Designing a minibinder against a bacterial ArsR family transcriptional regulator

The binder covers a mostly helical surface on its target, a bacterial ArsR family transcriptional regulator. A helix from the first half of the target chain and another near its C-terminus present aromatic and aliphatic side chains, with a short loop and charged residues alongside.

Target sequence: MNDICSTNCKTAQLIAANRKKISRYKNFSKAVVFYKLLGNQTRQKILLILIKSELCVCDIAESINLSVPATSQQLKMLKQAGILVQRNTGKMVYYSFANLEVEGVITSLLSNIIEKI

The starting binder has 71 residues in three helices: SDEDEEQIGLLLALLFFIETKPKSKKERKALRKLSKNFLKAVKKFEKGEGSIKDVLKSFAKNKKKFEKAVN

A model of the two together, with the target as the first chain:
Amino acid sequence: MNDICSTNCKTAQLIAANRKKISRYKNFSKAVVFYKLLGNQTRQKILLILIKSELCVCDIAESINLSVPATSQQLKMLKQAGILVQRNTGKMVYYSFANLEVEGVITSLLSNIIEKI
Amino acid sequence: SDEDEEQIGLLLALLFFIETKPKSKKERKALRKLSKNFLKAVKKFEKGEGSIKDVLKSFAKNKKKFEKAVN
Repeated sequence: MNDICSTNCKTAQLIAANRKKISRYKNFSKAVVFYKLLGNQTRQKILLILIKSELCVCDIAESINLSVPATSQQLKMLKQAGILVQRNTGKMVYYSFANLEVEGVITSLLSNIIEKI
Repeated sequence: SDEDEEQIGLLLALLFFIETKPKSKKERKALRKLSKNFLKAVKKFEKGEGSIKDVLKSFAKNKKKFEKAVN
């Protein structure tokens, strides 16, 4: 038998205070989606090589040792989330960060998580 | 922990920059100022001259100014 909730332990003031703490934050579900999006090794590698760069899908695929179709699928997910943009020039499809601010946040996130040797 | 709070703060900043669409000249000017200060803090962090906490403090302070401009 696991934990048992005792109604005598809690007051309305404590619960109201906790609900106020939660209400100070918006977009929990969107934040979870972005956290899951960034919690993928392949996508982290893609984002890393795109910092201060614009690369075509083929060069990205070669850099991360993945097929072009699989790489394109990952890039489209990042584009749909608003992190990357694509630019088409003839046969080539290029990807880069949507803007400098998004790039700056991603750079900060990756540097805070991934150890640089 | 401090690292978990920093990651949450960075994710909230990510959402802000992805979703914010300024609708007036005043809002665009306020967003450019927020962006300029944010990018300065990011560059200092990249050079090892600042912290993620400094980046997040700059973002929060300037986001408050931006929100006043839209209200």

Every structure and outcome here is computed by a model, and nothing about binding has been measured. Each trial mutates the baseline, meaning the best design so far, and is compared with it. All mutations are in the binder.

1. L14Q is predicted to be very harmful. In the baseline, L14 on the binder's first helix sits among target F34, V102, V105 and I106. With glutamine there, the model cannot place the binder with confidence. The likely reason is that an amide must shed water to enter this hydrophobic patch and finds no hydrogen-bond partners in return. Leucine stays.

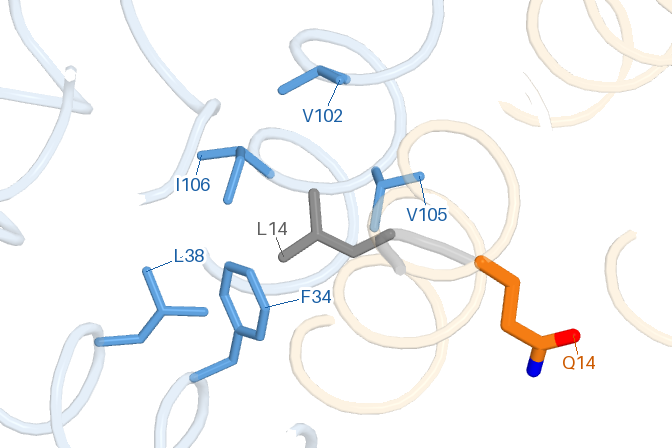
L14Q, with the old side chain in gray, the new one in orange, and target F34, L38, V102, V105 and I106 in blue. In every panel, a dashed line is a polar contact in that particular model; some don't hold up in repeat predictions, and the text doesn't count them.

2. With L31Y, computed binding goes up. Neither leucine nor tyrosine at this position on the second helix makes a consistent contact with the target in this comparison, so the contacts do not explain the gain. L31Y joins the baseline.

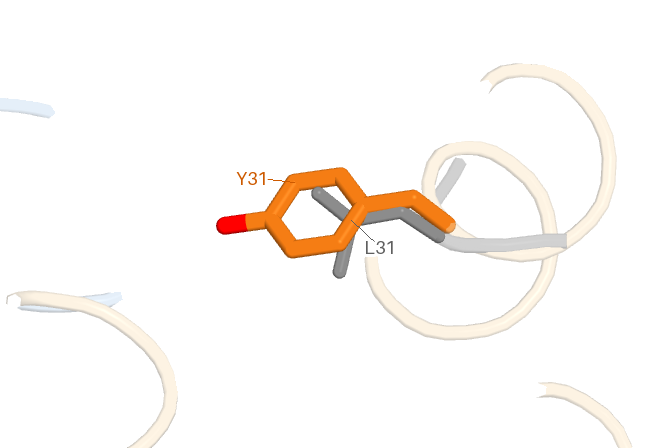
L31Y, with no target residue near enough to be drawn.

3. L11G+I18R is much less likely to bind, by the model. On the first helix, binder L11 lies against target F34 and Y35, and binder I18 against target F34 and G82; the variant has no reliable placement. Glycine removes a hydrophobic side chain and tends to loosen a helix, while arginine brings a charge to a largely nonpolar site. Either could be responsible, and neither is kept.

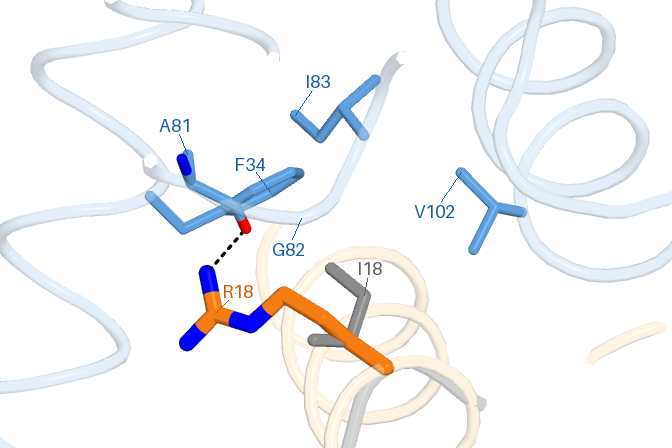
I18R beside target F34, A81, G82, I83 and V102.

4. L10P is computed to be unfavorable. Binder L10 touches target S108 and L109, whereas proline reaches only L109. Proline also lacks the backbone NH needed for a helical hydrogen bond, so strain in the first helix may add to the loss of packing. The baseline is unchanged.

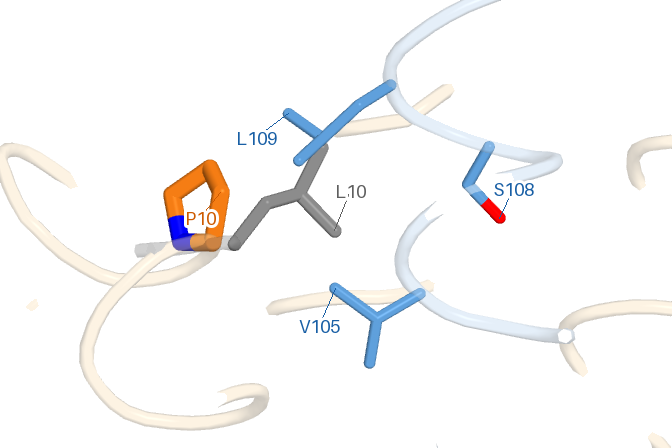
L10P facing target V105, S108 and L109.

5. With G9A, predicted affinity is higher. Position 9 has no stable contact with the target before or after, but its neighbor, binder L10, now reaches target V105. Alanine favors a helix much more than glycine does, so it may help by steadying the segment that carries the contacting residues. G9A is carried forward.

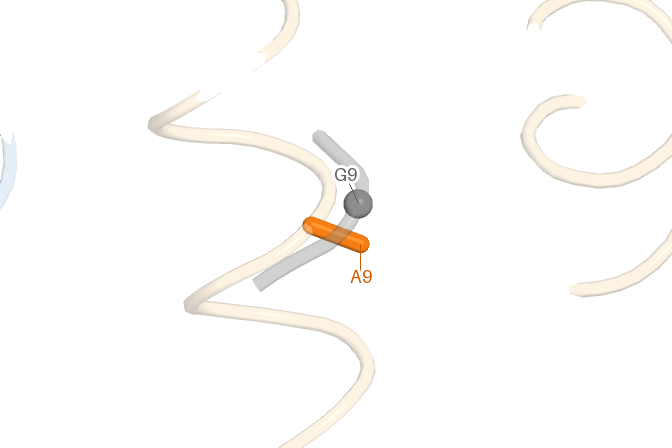
G9A, with no target residue within drawing distance.

6. S35W makes computed binding go down sharply. Binder S35, on the second helix, rests against target E101 and forms a hydrogen bond with it. In the variant the binder sits differently, and its tryptophan meets target Y35, L38 and I113. The bulky indole may fit poorly beside target E101, or it may favor another hydrophobic patch. New contacts evidently need not mean a better complex, and the mutation is dropped.

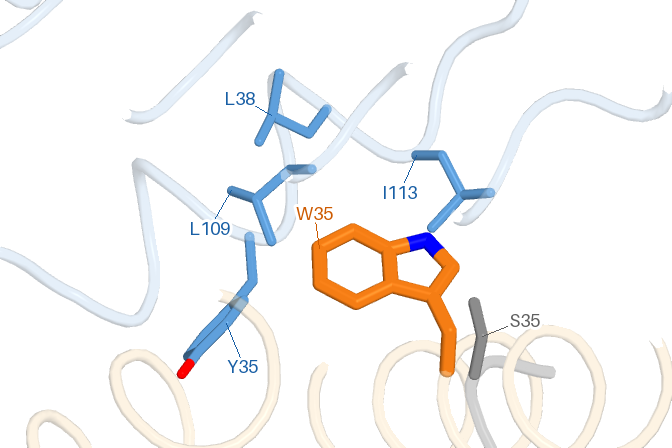
S35W in superimposed binders, with target Y35, L38, L109 and I113.

7. L15I+L56A is predicted to be helpful. Binder L15 touches target N27, K30 and F34, and isoleucine retains K30 and F34. Position 56, on the third helix, has no regular target partner in either form. Elsewhere binder I8 gains target Y25, while binder L10, L11 and L14 lose target V105, L109 and V102, respectively. These shifts offer no clear explanation, and the credit cannot be divided between the mutations. Both enter the baseline.

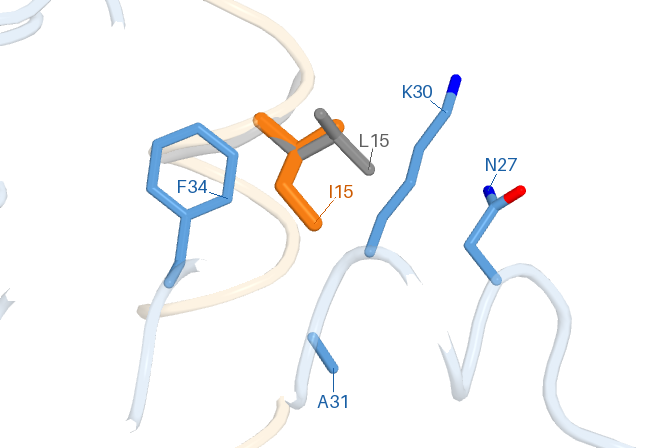
L15I next to target N27, K30, A31 and F34.

8. I15A is predicted to be harmless, with little change either way. Alanine still touches target K30 and F34. Binder L12 picks up target A31 and binder L14 regains target V102, while binder L10 loses target S108. A small nonpolar side chain appears sufficient at position 15, but it offers no advantage, so isoleucine remains.

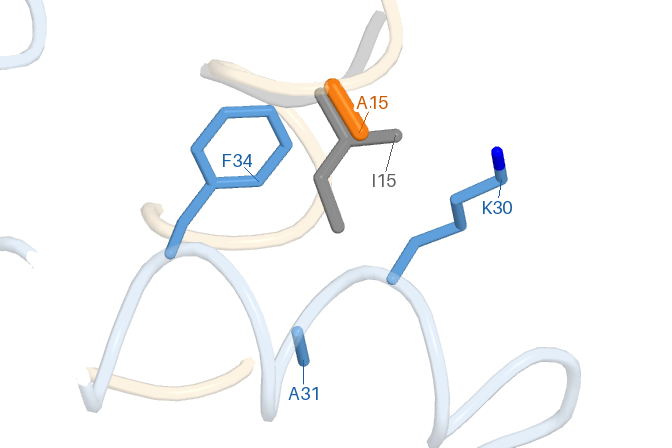
I15A with target K30, A31 and F34.

9. E3Q+S35Y+L39M is more likely to bind, by the model. Near the start of the first helix, binder Q3 forms a hydrogen bond to the backbone of target N112, where glutamate had no lasting contact. Binder Y35 gives up serine's hydrogen bond to target E101 but lies across E101, G104 and V105. Binder M39 only grazes target G104, V105 and S108, whereas leucine rested on L100 and E101. Binder E6 also gains a hydrogen bond to target N112, and binder L10 and I18 reach target V105 and V102, respectively; binder L14, F38 and V42 lose target F34, V105 and G104, in that order. Plausibly, the lack of a side chain on target G104 leaves room for a flat ring, and glutamine supplies a donor that glutamate lacks. No single mutation can be credited, and all three are carried forward.

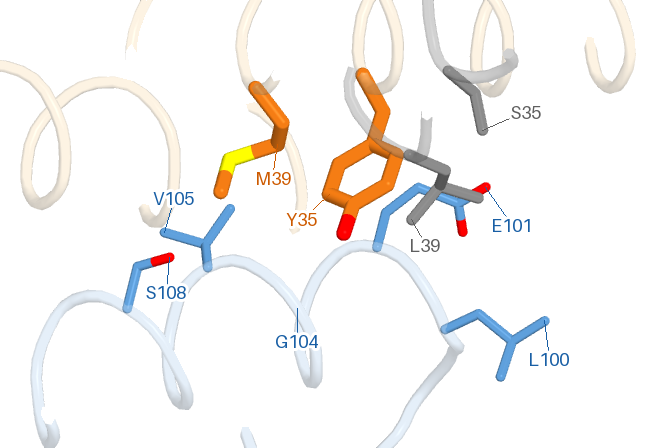
S35Y+L39M along target L100, E101, G104, V105 and S108.

10. I15F+F17W+R28N is computed to be strongly unfavorable. In the baseline, binder I15 meets target K30, A31 and F34, binder F17 covers target E101 and V105, and binder R28, on the second helix, forms a salt bridge with that same glutamate. The model finds no convincing arrangement for the variant. The enlarged side chains may crowd the interface, and asparagine cannot replace the positive charge, but these effects are not separated. The baseline stands.

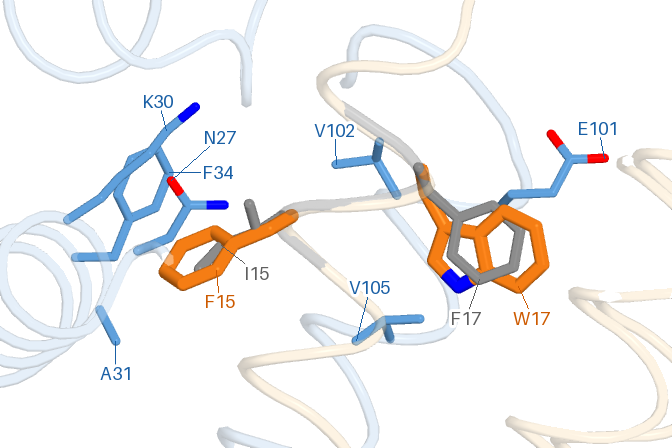
I15F+F17W with target N27, K30, A31, F34, E101, V102 and V105.

11. Y35F leaves predicted affinity about the same. Phenylalanine covers target E101, G104 and V105 just as the binder's tyrosine does. This suggests that the ring provides the packing and the hydroxyl adds little. The baseline keeps tyrosine.

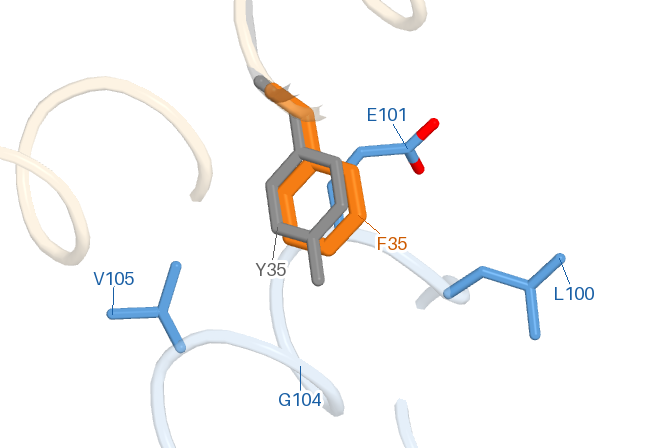
Binder Y35F beside target L100, E101, G104 and V105.

12. E46D is computed to be roughly neutral. Binder E46, on the second helix, only brushes target N112, and the shorter aspartate makes no persistent contact. Keeping the charge while losing so marginal a contact presumably costs little. The mutation is not adopted.

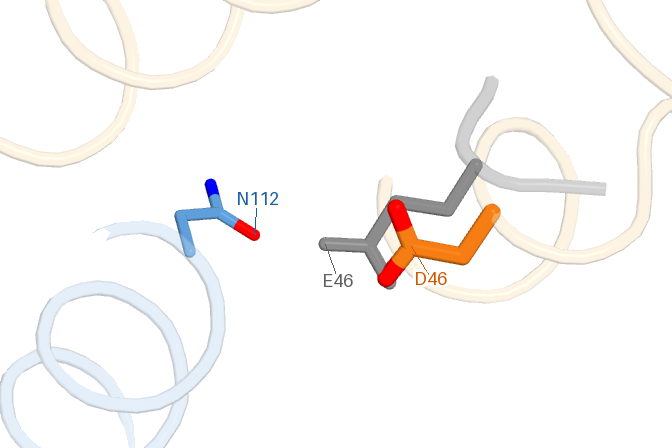
E46D near target N112.

13. With L11V+Y35F, computed binding is essentially unchanged. Binder L11 contacts target A31, F34 and Y35, while valine contacts target Y35 and L109. Binder L14 regains target F34, which may compensate, and binder F35 again keeps the tyrosine's partners. Since Y35F alone changes little, position 11 appears to accept a smaller side chain that is still hydrophobic. Neither mutation is carried forward.

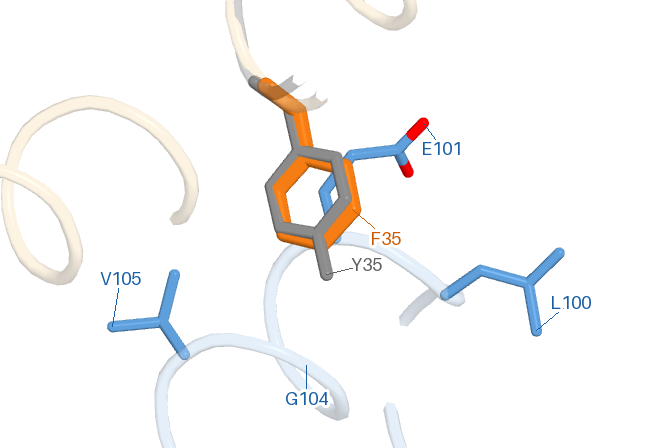
The Y35F mutation of this pair, with target L100, E101, G104 and V105.

14. L14F+Y31W is predicted to be severely harmful. Binder L14 nestles among target V102, V105, I106 and L109. Binder Y31, which had no consistent contact when introduced, by now leans on target E101 and forms a hydrogen bond with target N99. The variant's position on the target is uncertain. Phenylalanine may be too large or rigid for the leucine's site, and tryptophan lacks tyrosine's hydroxyl, so either or both could be at fault. Both are discarded.

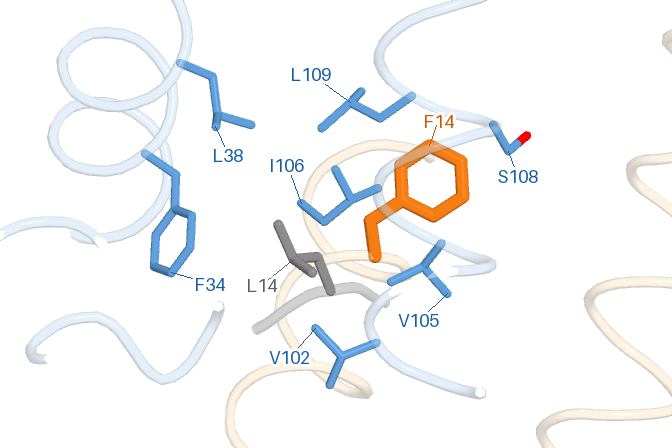
L14F among target F34, L38, V102, V105, I106, S108 and L109.

15. For I18K+R28S, predicted affinity is far lower. Binder I18 fits against target F34, G82 and V102, and binder R28 pairs with target E101; after the mutations, no dependable binding mode emerges. As in trial 3, a positive charge replaces isoleucine at a nonpolar site, and as in trial 10, the salt-bridging arginine is removed. Both are reasonable suspects, though neither is tested alone. The baseline is retained.

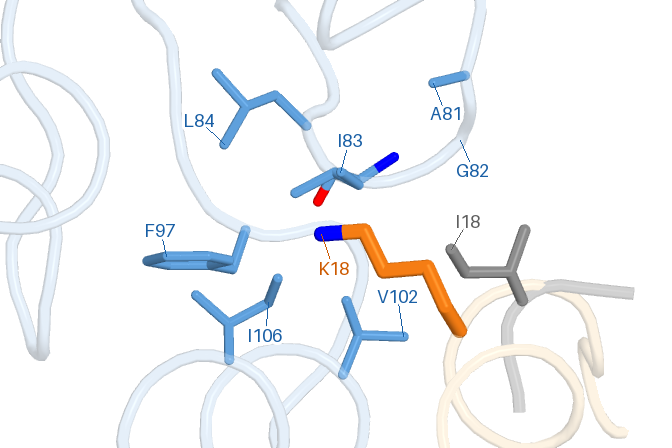
I18K with target A81, G82, I83, L84, F97, V102 and I106.

16. L11K+R28I is far less likely to bind, by the model. The binder shifts to a different placement. Where its L11 touched target A31, F34 and Y35, lysine lies against target I22, F28, S29 and A31 and forms a hydrogen bond to the S29 backbone. Binder I28 loses arginine's salt bridge to target E101 and finds no regular partner. The cost of burying lysine against aromatic rings, the missing charge pair, or both may drive the move. Neither mutation is kept.

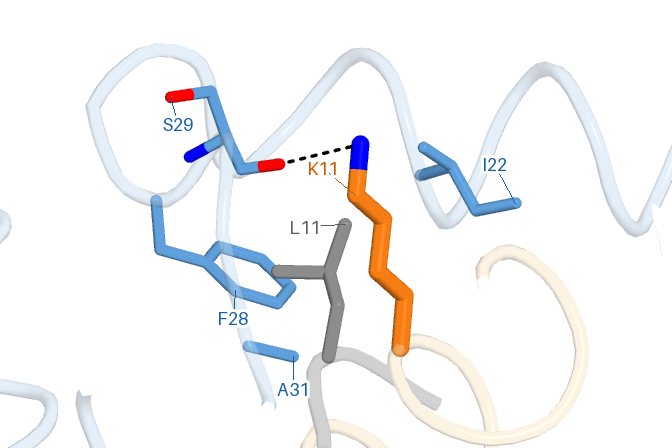
L11K in superimposed binders, with target I22, F28, S29 and A31.

The best design overall is the one from trial 9, which differs from the start by E3Q+G9A+L15I+L31Y+S35Y+L39M+L56A. By the model, it is far more likely to bind than the starting design, and its interface is predicted with confidence.

Final sequence: SDQDEEQIALLLALIFFIETKPKSKKERKAYRKLYKNFMKAVKKFEKGEGSIKDVAKSFAKNKKKFEKAVN

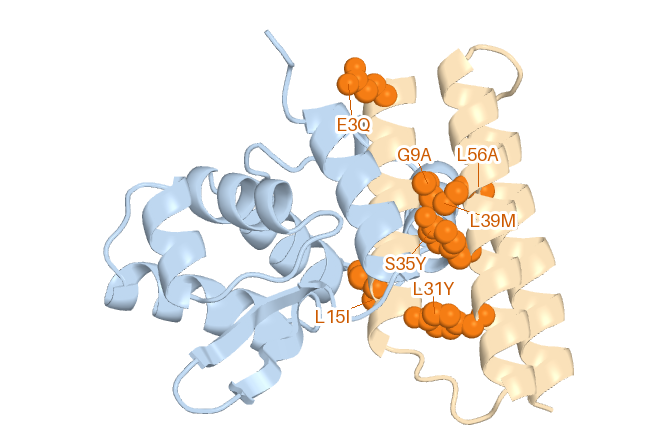
The whole final complex, with the target in pale blue, the binder in pale orange, and side chains that differ from the start as orange spheres.

The predictions favor a binder whose first helix lays a hydrophobic face, made of L10, L11, L14, I15, F17 and I18, across the target surface around F34, Y35, V102, V105 and L109. The evidence is most direct for leucine at binder position 14. Position 11 accepts leucine or valine, position 15 accepts isoleucine or alanine, and isoleucine is the supported choice at 18. Next to this face, alanine is preferred to glycine at position 9, probably for the sake of the helix.

On the second helix, the favored designs place tyrosine or phenylalanine at position 35, over target G104 and V105, and tyrosine at 31, near target N99. Polar contacts line the rim of the modelled interface, although their individual worth is not isolated: binder R28 and R32 pair with target E101, binder E19 with target K30, and binder Q3 and E6 with target N112.

The predictions argue against glutamine at binder position 14, proline at 10 and tryptophan at 35. With less certainty, because these mutations come in combinations, they also disfavor a positive charge at 11 or 18, glycine at 11, larger aromatic side chains at 14, 15, 17 or 31, and the loss of arginine at 28.